Biochemist: The target is riboflavin kinase from Entamoeba: MQTTIKGNVVKGFQRGRTIGYPTANINPTIELEQGVYYGQVKLMGKVYHAAISVGKNPTFCLKNIVVEVHIFEQFKDEFYGEEIEVKIMKFLRGMKKVNGIDELKKMISNDCNIIENEIIPNTPLINITDF

The starting design is a 94-residue minibinder: GLDVEVIYNEDGSVVFVLRYRLKNGPFPIRIIVPNPDPEEVEATKKLLKKFKKIMDDPDADEEEEEAFLEEALKEFSGPILFALLTLLRERRRQ

Predicted structure:
Amino acid sequence: MQTTIKGNVVKGFQRGRTIGYPTANINPTIELEQGVYYGQVKLMGKVYHAAISVGKNPTFCLKNIVVEVHIFEQFKDEFYGEEIEVKIMKFLRGMKKVNGIDELKKMISNDCNIIENEIIPNTPLINITDF
Amino acid sequence: GLDVEVIYNEDGSVVFVLRYRLKNGPFPIRIIVPNPDPEEVEATKKLLKKFKKIMDDPDADEEEEEAFLEEALKEFSGPILFALLTLLRERRRQ
């Protein structure tokens, strides 16, 4: 059974400050299982397909969640430092310990292949007004 | 080349933004650390500086990339490794 998990996105807009550009903060209201997900991202009035990776670094207390967002889109130089909203939609796999770089490369390549070749062609983007 | 930006938000979160500047390149990757400790941030910055050197070097070979990834695999997992490998994959397509 597929479970869709939504993370809360806290928009940060800090005009005139020295700490950088507006960014999305992901502050899940529900504890997310570590793993790789398919989802969609709203950015600059458009919606894109994305991979979302959720995990903890083994060296640092194991309580510090790290989230990576990878958008499946080629961009021209017109987008810079904008905030994003993320909707997590499908769980692909849990985090697995790998025994070397070759196994890691194969696992990540498989994730991207599943999303690009199986999920994206069969999953319409959410209309911007419903996001 | 690769540009790495570190954003320190008021709520204590840290975001690393990785911009791989190519003609028709990938959208900047975001690595979000909601509740980091300082050592985690510094270790991640250190890793990303090394990664930038590899991505900026047109002569970097597969052996150098794999040595870097072997070191990263020891201390980092999941999201960071996903970002590194997907950007290396994009570099190879070029």

How does it sit?

Structural biologist: Its third strand pairs with a target strand around V67 and V69. Its second and third helices meet the target helix bearing I101, K105 and I108, while binder P79 and F82 rest against the target's sheet. All structures and binding effects here are computed, not measured, and may be mistaken.

Biochemist: What does R19V do in the binder's second strand?

Structural biologist: It scores level with the start, which remains the running best. Valine lies against target Y80 as arginine did, so that contact seems not to need a charge.

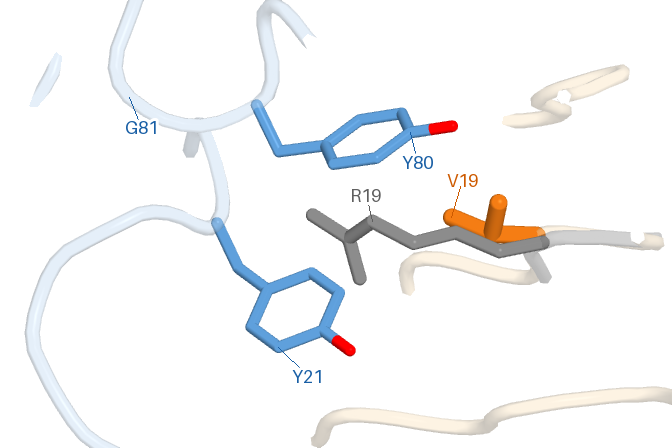
R19V beside target Y21 and Y80, with the old side chain gray, the new one orange and target residues blue. The close-ups each come from a single predicted structure, whose polar contacts are dashed; only those that persist from model to model count as bonds in the text.

Biochemist: And P79R/A83N, in the third helix?

Structural biologist: That scores far below the start. P79 nestled against target S53, V54, G55, V66 and E68, and A83 against E68. The variant cannot be placed reliably, so its contacts are unknown. Larger polar side chains probably crowd this snug patch, though either substitution could be responsible.

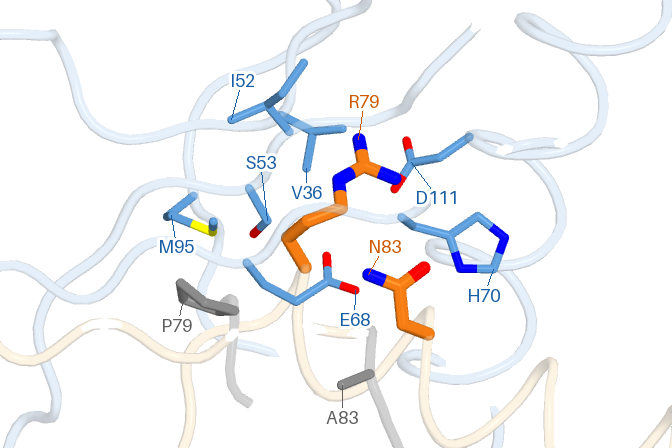
P79R/A83N laid onto the earlier design's pose, near target S53, E68 and H70.

Biochemist: What about E90R, further along that helix?

Structural biologist: Predicted binding is essentially unchanged. Glutamate had no stable partner, and arginine only grazes target Q74, suggesting that charge matters little at this rim.

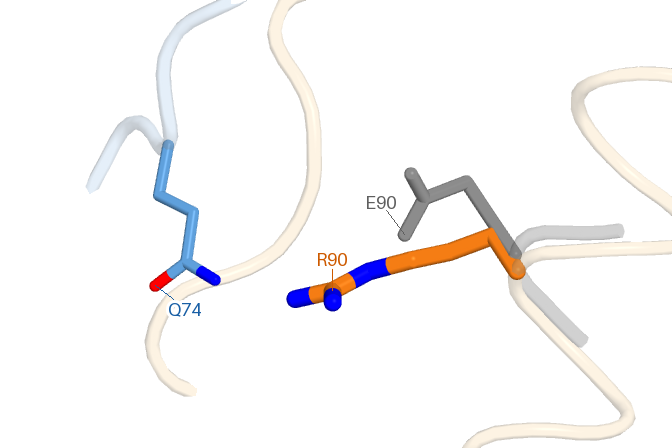
E90R beside target Q74.

Biochemist: And the opposite reversal, R21D, in the second strand?

Structural biologist: It ties with the start. Neither side chain holds a lasting target contact in this pose.

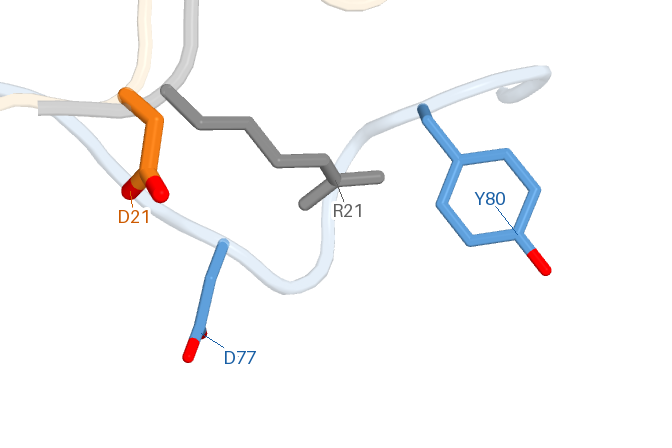
R21D with target D77 and Y80.

Biochemist: How does E66D/A83G fare, in the second and third helices?

Structural biologist: It scores about the same and is set aside. Aspartate keeps the salt bridge to target K105, touches I101 and avoids glutamate's closeness to the negative D102. Glycine gives up most of alanine's contact with target E68.

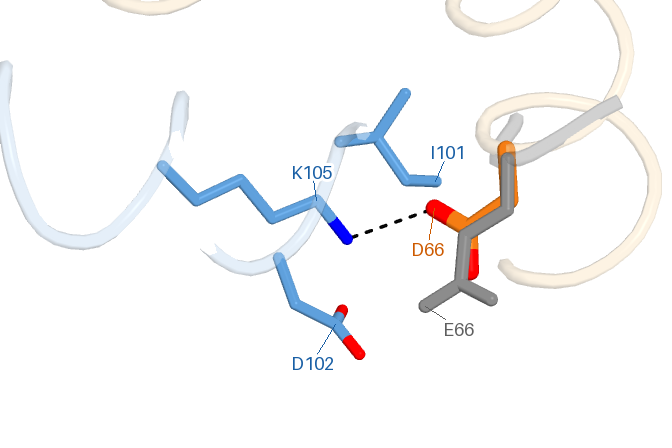
E66D with target I101, D102 and K105.

Biochemist: What of Y8W/N9L, in the first strand?

Structural biologist: There is no real change, so the start stays. Tryptophan skims target G12, where tyrosine had no steady contact. Leucine trades asparagine's faint touch on target T23 for packing against V10 and Y21, without evident benefit.

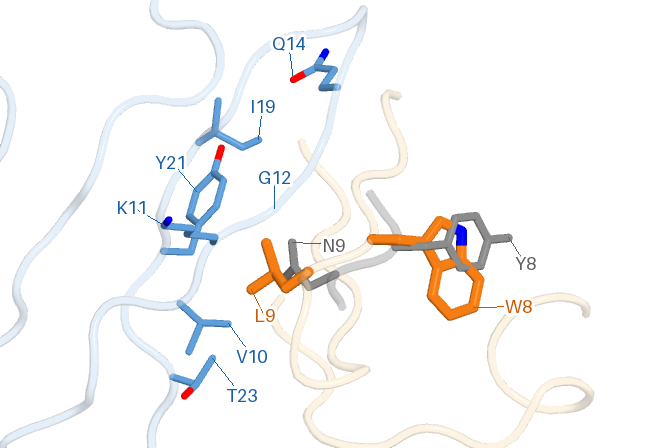
Y8W/N9L near target V10, G12, Y21 and T23.

Biochemist: And P34F/E66D?

Structural biologist: This variant is predicted to bind more tightly and becomes the running best. In the third strand, proline only brushed target I26 and I65, whereas phenylalanine settles against V66. D66 again meets target I101 and K105, and binder F27 gains a backbone hydrogen bond to target F75. The added nonpolar contact may help, but neither substitution appears alone.

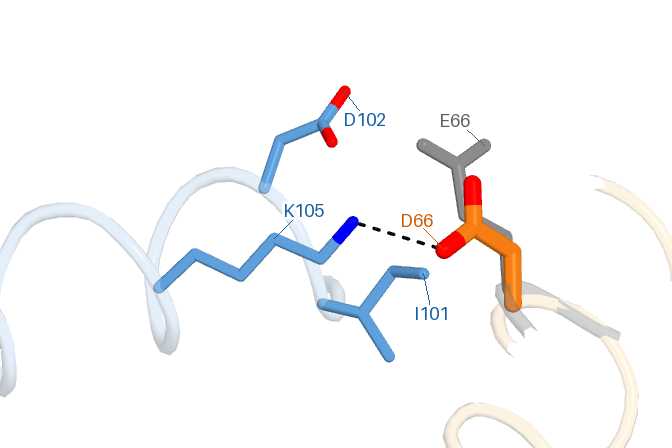
E66D among target I101, D102 and K105.

Biochemist: On that background, what does L85Y do in the third helix?

Structural biologist: It scores above the running best and is carried forward. Leucine touched target L104, K105 and I108; tyrosine keeps K105 and I108, while binder R89 gains a hydrogen bond to target S109. A broad ring with a polar tip plausibly suits this partly polar helix surface.

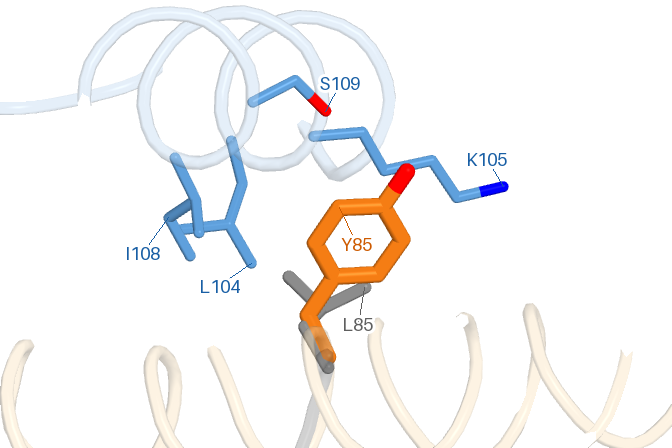
L85Y with target L104, K105, I108 and S109.

Biochemist: How about L69W/L81V, in the second and third helices?

Structural biologist: The pair is predicted to bind more weakly and is dropped. Position 69 still contacts target I101, and 81 still contacts L104. However, binder D66 and E70 lose I101, and D66 loses its salt bridge to target K105. Tryptophan may displace its neighbours, or valine may support the helices less well.

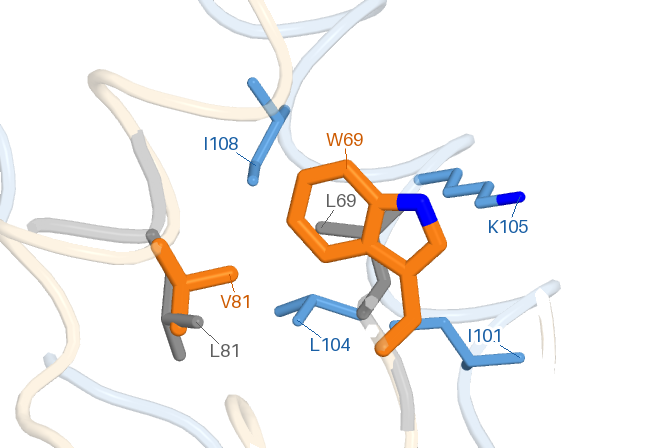
L69W/L81V near target I101, L104 and K105.

Biochemist: What happens with F27Y, in the loop before the third strand?

Structural biologist: It scores alongside the running best and is not kept. Phenylalanine now lies against target F75, D77 and E78. Tyrosine retains the backbone bond to F75 and forms hydrogen bonds to E78 and the D77 backbone, which may merely replace bonds to water.

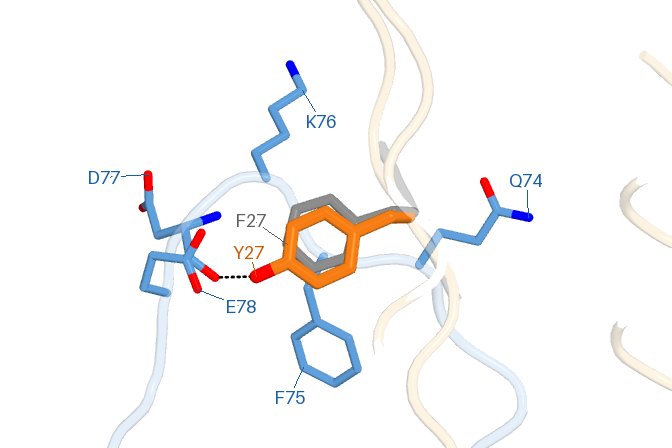
F27Y beside target F75, D77 and E78.

Biochemist: And E62I/F82L, in the second and third helices?

Structural biologist: That falls below the running best. Isoleucine cannot keep glutamate's salt bridge to target K105. F82 reached target V36, A51, H70, I108, D111 and C112, but leucine reaches only H70 and I108. The emptier pocket, the lost charge pair or both could account for it.

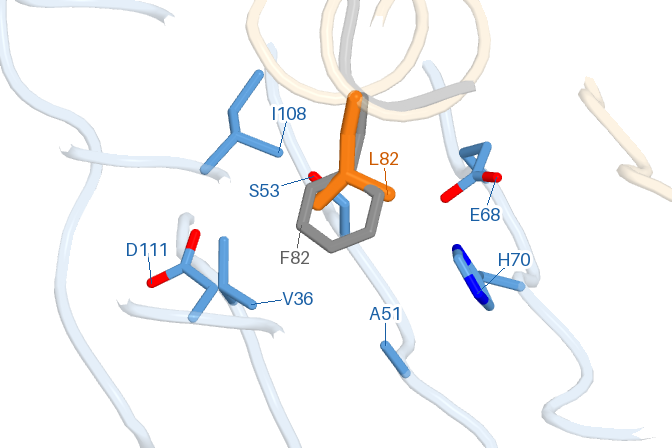
F82L among target V36, A51, H70, I108 and D111.

Biochemist: Does R89Q, in the third helix, change anything?

Structural biologist: Predicted binding holds steady, and arginine stays. Glutamine loses the hydrogen bond to target S109, so that bond seems dispensable and is unlikely to explain the gain from L85Y.

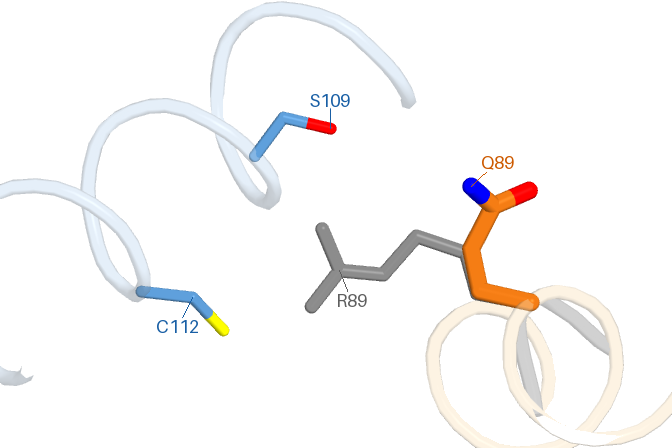
R89Q with target S109 and C112.

Biochemist: What about S13I/R21Y, in the second strand?

Structural biologist: It scores below the running best. Position 13 has no settled target contact either way, but R21 now forms a salt bridge with target E78, which tyrosine loses. The pose shifts, and binder F27 loses its backbone bond to target F75. R21D was neutral before that bridge was present, so arginine may matter only in this setting, or S13I may contribute.

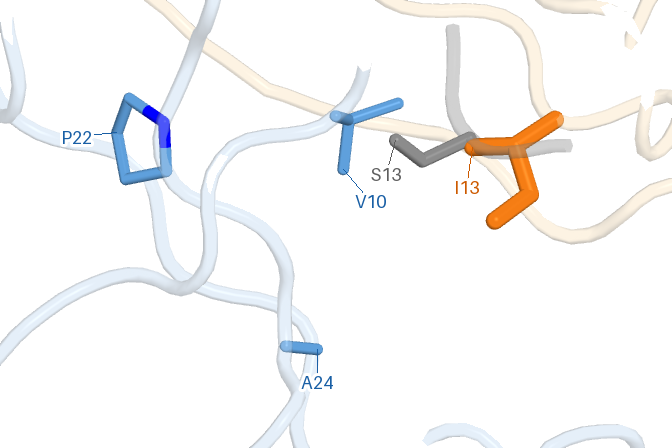
S13I with target V10, P22 and A24.

Biochemist: And P28M/R30S, where the loop enters the third strand?

Structural biologist: The result is a tie, and neither is kept. Methionine extends proline's contact with target Q74 to E73. Serine loses arginine's packing against target H70 but hydrogen-bonds to both H70 and E68, which may compensate.

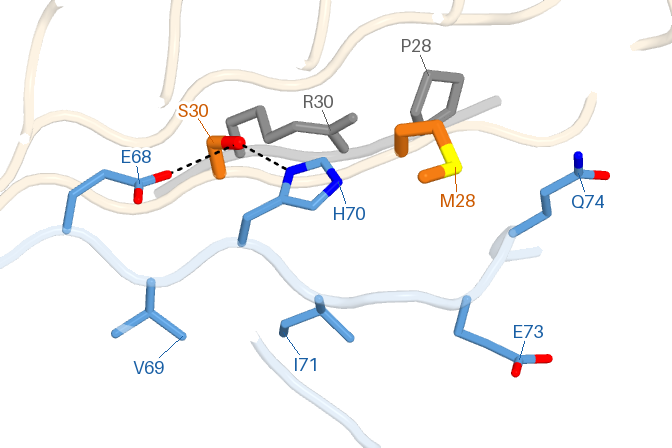
P28M/R30S near target E68, H70, E73 and Q74.

Biochemist: What does E10A do, in the loop after the first strand?

Structural biologist: It scores about even with the running best. Neither residue engages the target consistently.

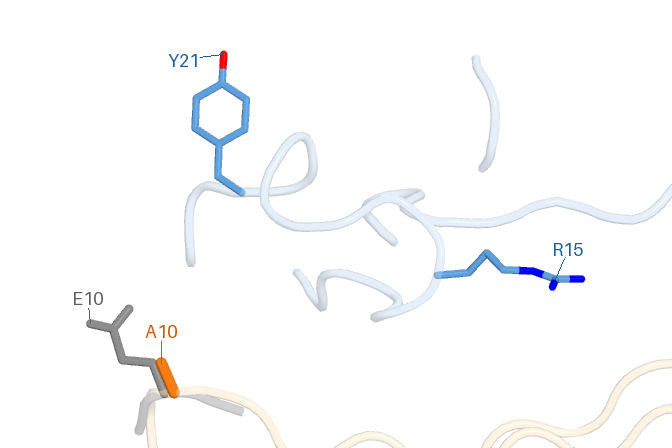
E10A with target R15 and Y21.

Biochemist: How does the loop variant P26L/F27I fare?

Structural biologist: It is predicted to bind more tightly and becomes the running best. Leucine keeps proline's contacts with target Q74 and K76, and isoleucine keeps phenylalanine's with D77 and E78. Both stop packing against target F75, though the backbone bond survives, and binder I7 gains contact with target Y21. These contacts do not clearly explain the improvement or single out either substitution.

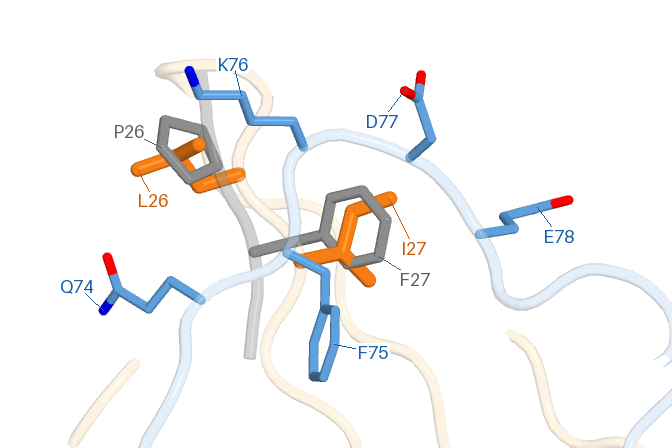
P26L/F27I along target Q74 to E78.

Biochemist: And I7L/L73I, in the first strand and second helix?

Structural biologist: That matches the running best and is set aside. Position 7 exchanges target Y21 for a glancing touch on G12, while 73 keeps target V98 and G100 and adds L104. The loss and gain may cancel.

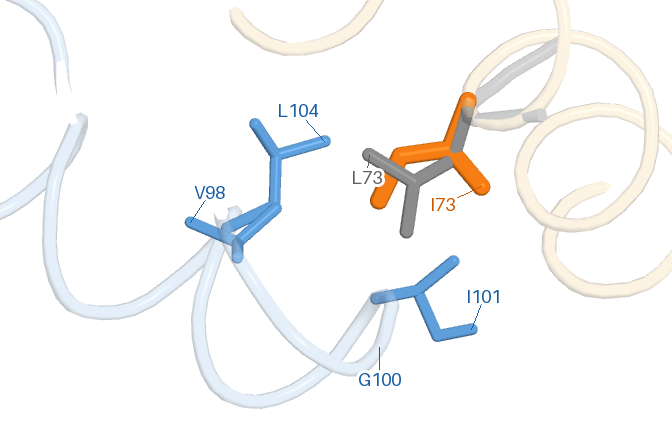
L73I with target V98, G100, I101 and L104.

Biochemist: What of L26K/V33H, in the loop and third strand?

Structural biologist: It scores much the same and is not adopted. Lysine keeps target Q74 but loses K76. Histidine preserves valine's contact with target A24 and backbone bond to V67, adding packing and hydrogen bonds with N25 and I26. Together these bring no net advantage.

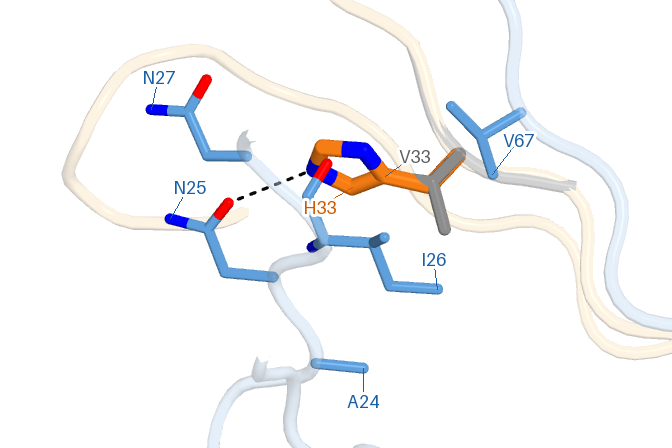
V33H beside target A24, N25, I26 and V67.

Biochemist: And A43S, in the first helix?

Structural biologist: Predicted binding hardly moves, so alanine stays. Both small side chains rest against target F60, which apparently tolerates the hydroxyl.

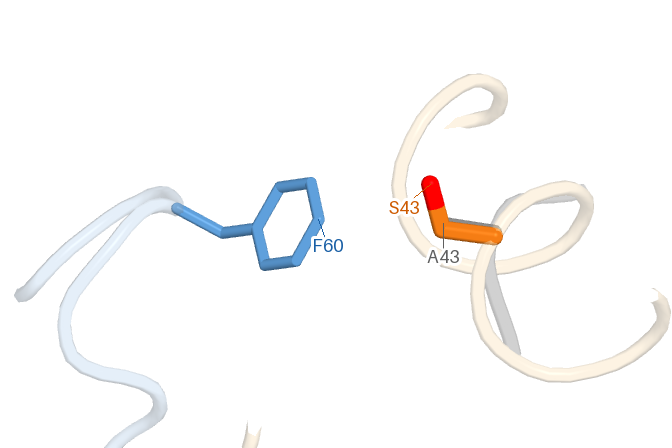
A43S beside target F60.

Biochemist: Which design is best overall?

Structural biologist: The one carrying P26L/F27I/P34F/E66D/L85Y, which scores far above the start and has a confidently predicted interface. In its model, Y85 also hydrogen-bonds to target S109.

Its sequence is: GLDVEVIYNEDGSVVFVLRYRLKNGLIPIRIIVFNPDPEEVEATKKLLKKFKKIMDDPDADEEEEDAFLEEALKEFSGPILFALYTLLRERRRQ

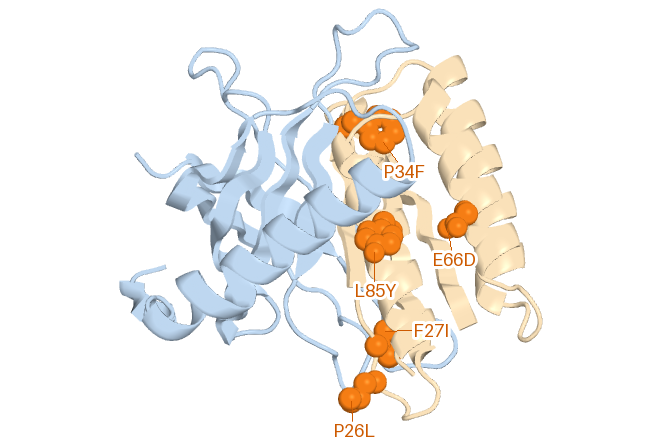
The whole final complex, with the target pale blue, the binder pale orange and side chains that differ from the start as orange spheres.

Biochemist: So what does this target want from a binder?

Structural biologist: The predictions favor backbone pairing flanked by fitted nonpolar side chains. Binder positions 27, 31 and 33 bond to the backbone of target F75, V69 and V67. Leucine at 26 with isoleucine at 27 suits the loop, and phenylalanine at 34, against target V66, is favored together with aspartate at 66.

On the helices, the preferred arrangement has proline at 79 and a small residue at 83 against the target's sheet, with phenylalanine at 82 filling the pocket between sheet and helix. Leucines at 69 and 81 meet target I101 and L104, tyrosine at 85 covers K105 and I108, and acids at 62 and 66 pair with K105.

The changes to avoid all come from paired substitutions: larger polar residues at 79 and 83, tryptophan at 69 with valine at 81, a smaller 82 with an uncharged 62, and isoleucine at 13 with tyrosine at 21. Extra hydrogen bonds around the rim bring little predicted benefit.